Biochemist: The target is CopZ, a copper chaperone. Its sequence is: MAERTLEVKGMSCGHCKMAVSGALKGLAGVSDVSVDLETGKVDVSYDEQKVNFEQMKDAVEDQGYDVVR

The starting design is an 87-residue minibinder: SEAADLLSAQRSQQRYAIRRAEDAEDRRLLRRLEILLNLIERLIRIGESGAIMRIIRILQRQAAAIIARLLQRRKIRRRARERAQQQ

Predicted structure:
Amino acid sequence: MAERTLEVKGMSCGHCKMAVSGALKGLAGVSDVSVDLETGKVDVSYDEQKVNFEQMKDAVEDQGYDVVR
Amino acid sequence: SEAADLLSAQRSQQRYAIRRAEDAEDRRLLRRLEILLNLIERLIRIGESGAIMRIIRILQRQAAAIIARLLQRRKIRRRARERAQQQ
């Protein structure tokens, strides 16, 4: 189990938070997602043997929000 | 308001899609999206009565469909580039 904080641009409301959280939770190996709209930080708990950063980035960007790091 | 919050979210998705636009079809879809979001914004300013809210909801669904199409088109291009890199 690993943890990663993603920096996500463009999240402005609860709708954005739900879309991003849902996309990440849909990835096999992601166990928990916490979104802070005010900072744009997204904390992800995941199984690093099942999912990597690029997959998490792609899932978020497929919702229309940039992942900076 | 709930309608204003969704408009804000759709504007954010619009800005993302503008930055990622690659072809004429993307630009055509973005022109349509701008028209819809501007109309939604004007209707919110008039007032969120029951009749106006029904119209806003219809326009929001149409805007969501355009956004989904733009995002799917980007996803397809991203995956195609990934396959080309793998040869």

Where does it sit?

Structural biologist: Binder helix 1 runs along the target's loops around G10 to C13 and G64 to D66. Binder helix 3 faces an acidic target helix bearing D58, E61 and D62. All structures and binding effects here are computed, and none of these binders has been made or tested.

Biochemist: What happens with R19F+R78A?

Structural biologist: The mutant ranks far worse. Binder R19 forms a salt bridge with target D66, and R78 pairs with D58 and D62. Neither replacement is charged, and the mutant has no reliable pose. Lost charge pairing is a likely cause, though the edits can't be separated.

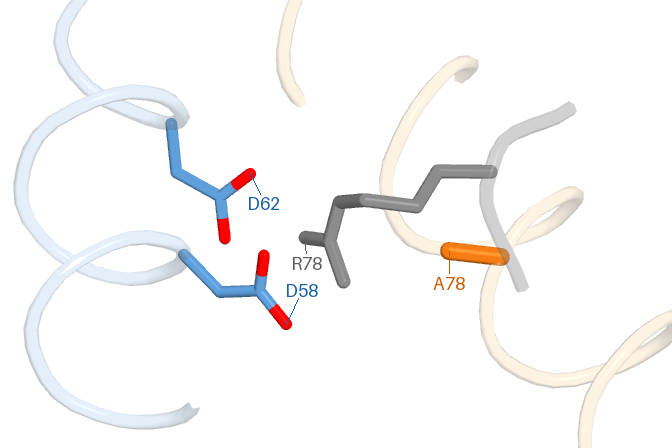
R78A is shown beside target D58 and D62, with the old side chain gray, the new one orange and target residues blue. Dashes in these pictures mark polar contacts in a single prediction; the discussion ignores those that don't recur across predictions.

Biochemist: And S8W+Q13M, on helix 1?

Structural biologist: This ranks far lower, with no dependable placement on the target. Binder S8 hydrogen-bonds to target S12, while Q13 bonds to the backbone of Q63 and rests against Y65. Tryptophan is much bulkier than serine and methionine lacks glutamine's amide, so either could be responsible.

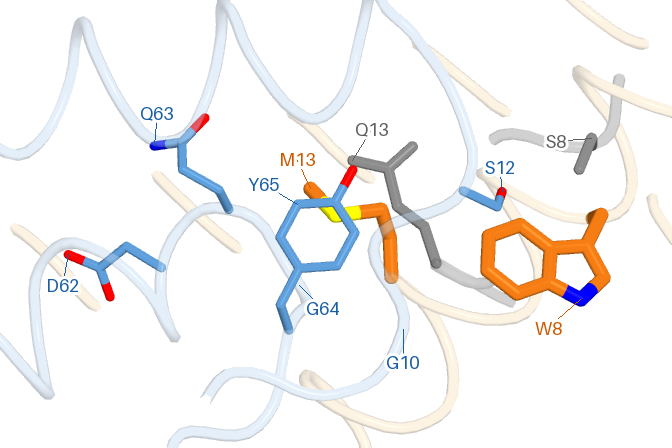
S8W+Q13M is shown with target G10, S12 and D62 through Y65.

Biochemist: What about Y16F?

Structural biologist: It is predicted to improve binding, and becomes the working design. The ring still lies against target E61, G64, Y65 and D66, although the hydroxyl's bond to the E61 backbone is gone. The backbone of binder A9 also gains a hydrogen bond to target S12. I infer that the ring's packing matters more than its hydroxyl, which is costly to take out of water.

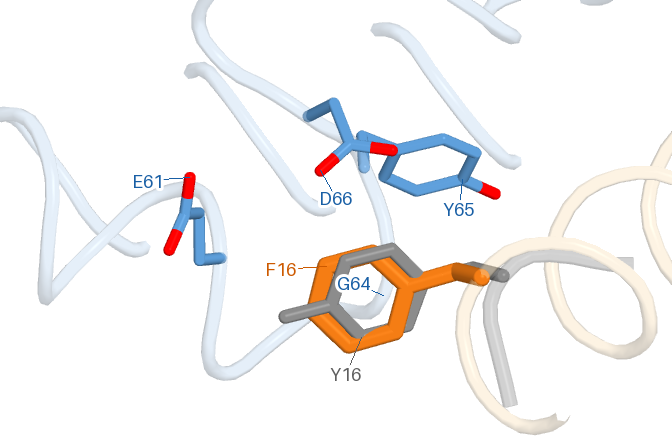
Y16F is shown with target E61, G64, Y65 and D66.

Biochemist: How does L6I compare?

Structural biologist: It ranks about the same, so we keep leucine. Binder L6 only grazes target H15, and isoleucine makes no lasting contact. That peripheral touch seems to contribute little.

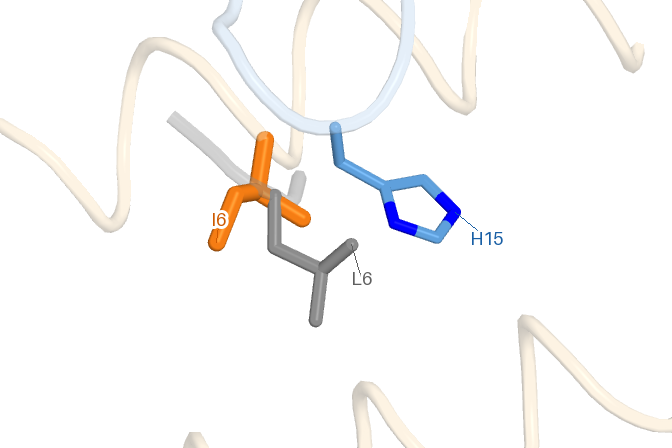
L6I is shown near target H15.

Biochemist: What does A17L do?

Structural biologist: The mutant ranks higher, and L17 joins the working design. Neither side chain at this helix 1 position stays in touch with the target, so the contacts don't explain the gain.

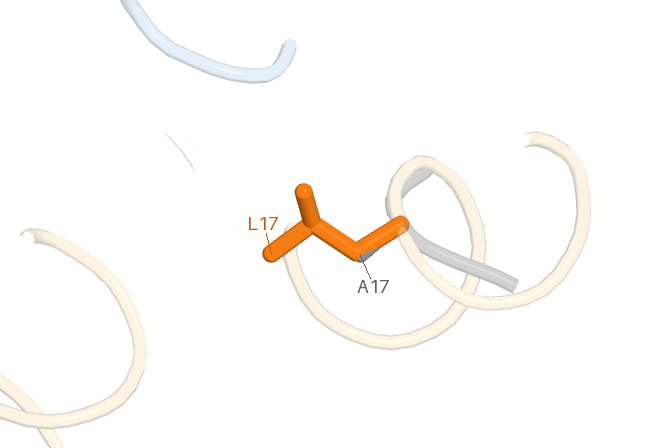
A17L is shown, with no target residue near enough to draw.

Biochemist: And L71Q, on helix 3?

Structural biologist: That is predicted to impair binding greatly. Binder L71 rests on target Q63. Glutamine instead lies against D62 and hydrogen-bonds to the backbones of E61 and D62, while binder Q13 loses its packing on Y65. The new bonds apparently can't replace a well-seated nonpolar side chain.

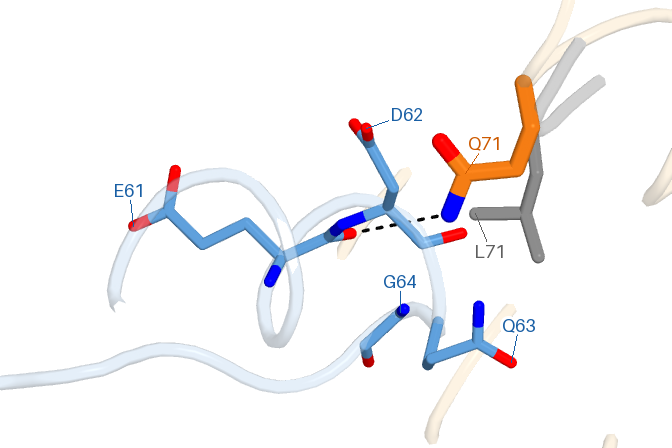
L71Q is shown with target E61, D62, Q63 and G64.

Biochemist: How does A24E fare?

Structural biologist: Its rank is essentially unchanged, and A24 stays. Neither residue at this helix 2 position engages the target, which is probably why the added charge is tolerated.

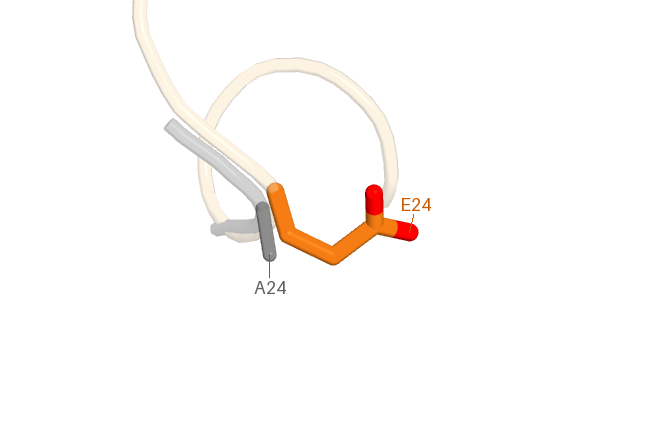
A24E is shown, with the target too distant to appear.

Biochemist: What about Q13L+R74A?

Structural biologist: It ranks much worse. Leucine can't make binder Q13's hydrogen bond to the Q63 backbone, and alanine can't make R74's salt bridges with target E61 and D62. No trustworthy pose emerges. Both mutants replacing Q13 lose their pose, which suggests its amide matters, but each carries another edit.

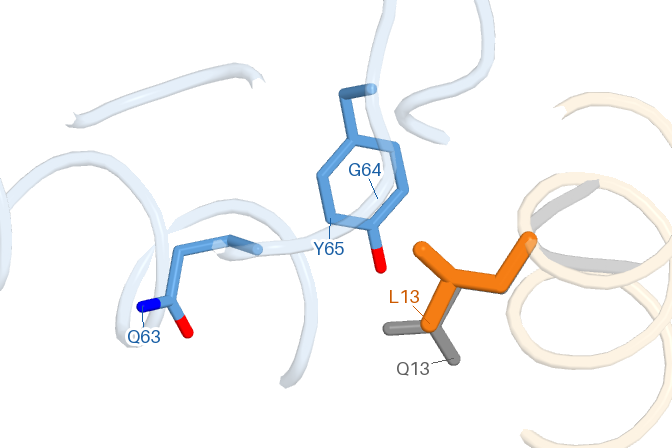
Q13L, laid onto the earlier design's pose, is shown with target Q63, G64 and Y65.

Biochemist: And S8E+R74I?

Structural biologist: This mutant ranks lower. Binder E8 touches target S12 without serine's hydrogen bond, and I74 gives up arginine's contacts with E61 and D62. Either loss could matter, as could adding negative charge near an acidic target.

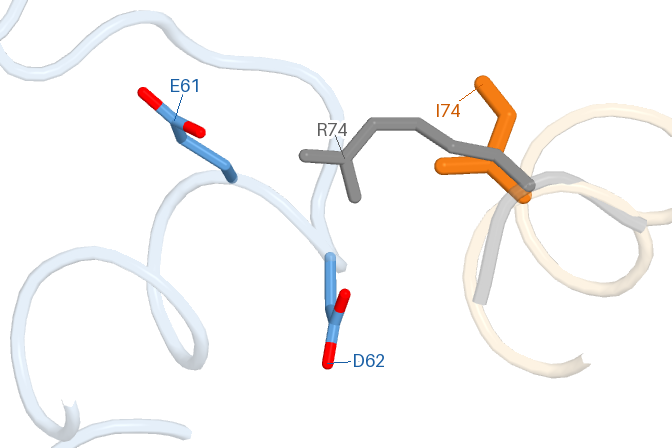
R74I is shown with target E61 and D62.

Biochemist: What comes of R32L+E82R?

Structural biologist: Predicted binding improves, and both edits enter the working design. On helix 3, binder E82 sits near the like charge of target D58, whereas R82 forms salt bridges with E54 and D58. Position 32, on helix 2, stays clear of the target. Turning repulsion into attraction is the natural explanation, though E82R isn't assessed alone.

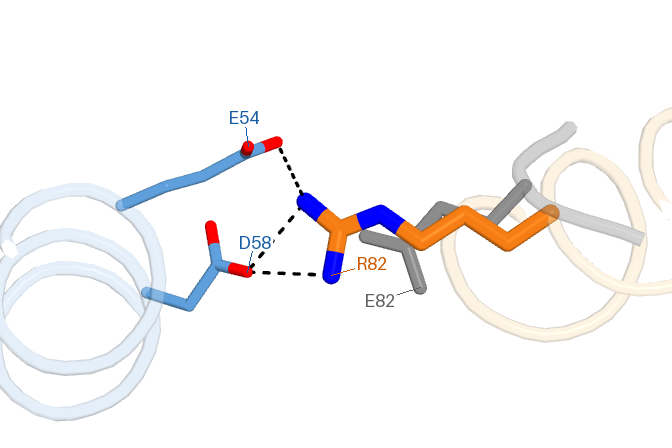
E82R is shown with target E54 and D58.

Biochemist: What does R74D do?

Structural biologist: The ranking hardly moves, so R74 remains. Aspartate loses the salt bridges to target E61 and D62, but binder R78 picks up E61. R78 also stops packing on D58, and R82 lets go of E54. A neighbouring arginine seems able to cover for position 74, so I wouldn't blame the earlier paired edits' results on losing R74 alone.

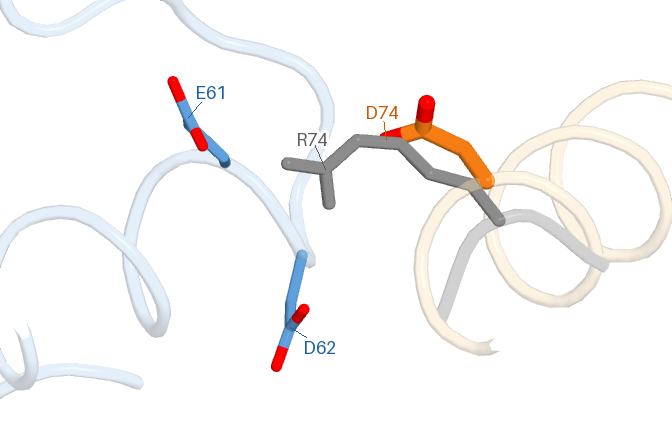
R74D is shown with target E61 and D62.

Biochemist: How about F16Y+R74I?

Structural biologist: It ranks far below the working design. Tyrosine keeps the packing on target G64, Y65 and D66 but loses E61, and I74 holds no contact. Binder R79 gains a salt bridge to D62, while R78 stops packing on D58. The result fits the earlier preference for phenylalanine, though isoleucine may contribute too.

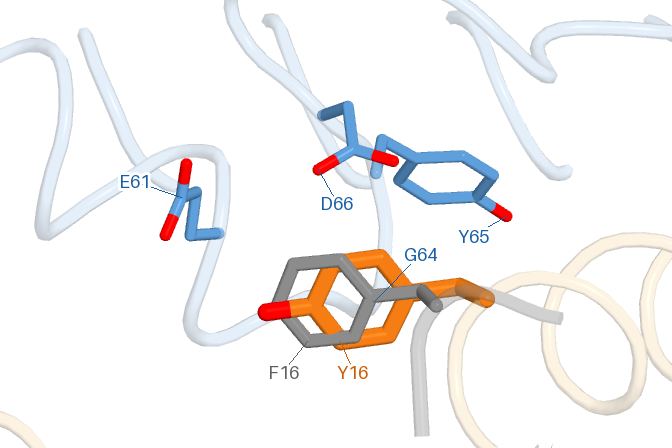
F16Y is shown with target E61, G64, Y65 and D66.

Biochemist: And D5M+R78E?

Structural biologist: The pair is predicted to impair binding severely. Binder D5 only brushes target S12 and C13, whereas M5 packs on C13 and bonds to S12 through its backbone. E78, however, loses arginine's hold on D58 and D62, although binder R74 now packs on E61 and R79 pairs with D62. I suspect the charge reversal opposite those aspartates, but it isn't isolated.

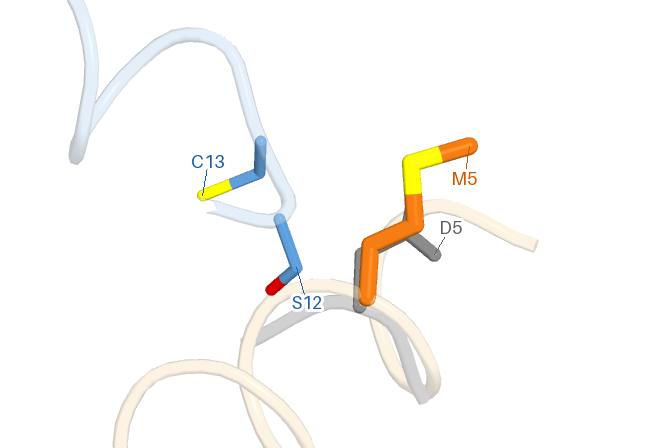
D5M is shown with target S12 and C13.

Biochemist: What happens with R74G+K75W?

Structural biologist: It ranks far worse, and its pose is uncertain. The edits remove binder R74's salt bridges and replace K75, which lies against target D62. Glycine may weaken helix 3, tryptophan may crowd the interface, and both take away positive charge.

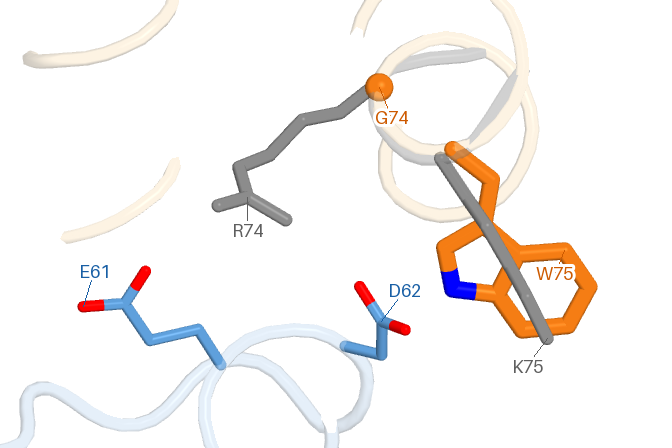
R74G+K75W, laid onto the earlier design's pose, is shown with target E61 and D62.

Biochemist: What about L7F+E34D?

Structural biologist: This ranks better, and the working design takes both edits. Neither position, on helices 1 and 2 respectively, holds a target contact before or after. Binder Q13 gains a hydrogen bond to target Y65, so the effect may be indirect, but the contacts don't reveal which edit is responsible.

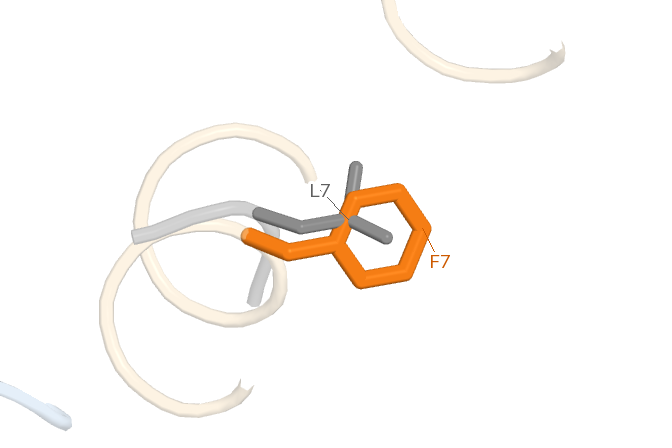
L7F is shown, with no target residue within drawing range.

Biochemist: And L71F?

Structural biologist: It ranks much lower. Leucine sits on target Q63 and G64, whereas phenylalanine sits on G64 and Y65, and the binder shifts. Binder F16 gains target K9 and G10, and Q13 bonds to S12, but D5 and A9 lose their backbone bonds to S12, and D5 leaves C13. The ring is probably too large for leucine's place.

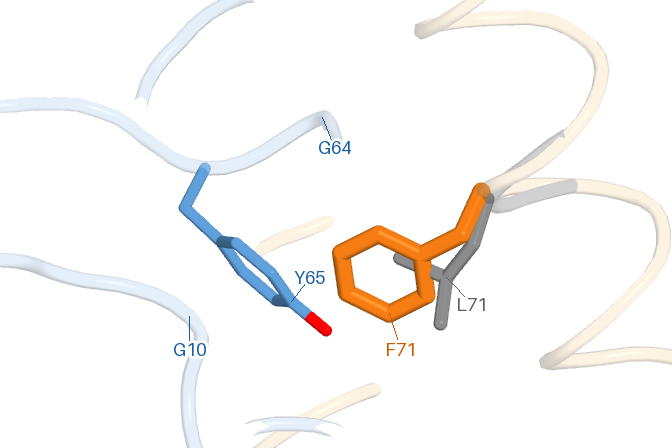
L71F is shown with target G10, G64 and Y65, with the old binder laid onto the new pose.

Biochemist: Which design is best overall?

Structural biologist: The one carrying L7F+Y16F+A17L+R32L+E34D+E82R. It ranks far above the start, and its interface is predicted with confidence. Its sequence is: SEAADLFSAQRSQQRFLIRRAEDAEDRRLLRLLDILLNLIERLIRIGESGAIMRIIRILQRQAAAIIARLLQRRKIRRRARRRAQQQ

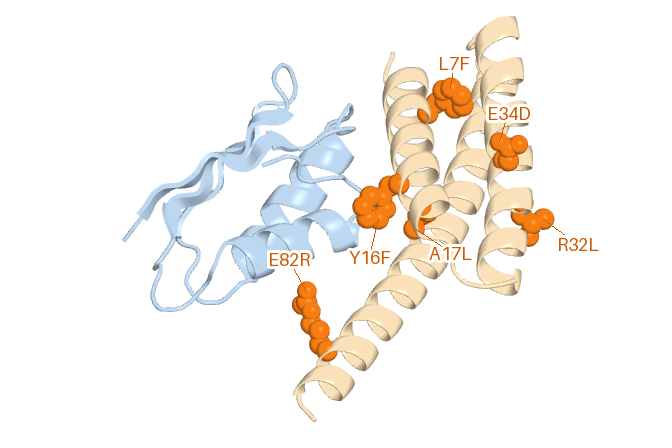
The final complex shows the target in pale blue, the binder in pale orange and side chains differing from the start as orange spheres.

Biochemist: So what does this target want from a binder?

Structural biologist: The predictions favor well-fitted nonpolar side chains around target G64: phenylalanine at binder position 16 and leucine at 71. Single edits support both choices. Beside them, Q13 offers hydrogen bonds to the Q63 backbone and Y65, while the backbones of D5 and A9 engage target S12.

They also favor positive charge facing the acidic residues, with R19 and R20 at target D66, R78 at D58 and D62, and R82 at D58. That evidence comes from contacts and paired edits, and position 74 is more forgiving than its salt bridges suggest. The changes to avoid are glutamine or a bulky ring at 71, the hydroxyl at 16 and, less certainly, nonpolar replacements for Q13 or acidic side chains at 78 and 82.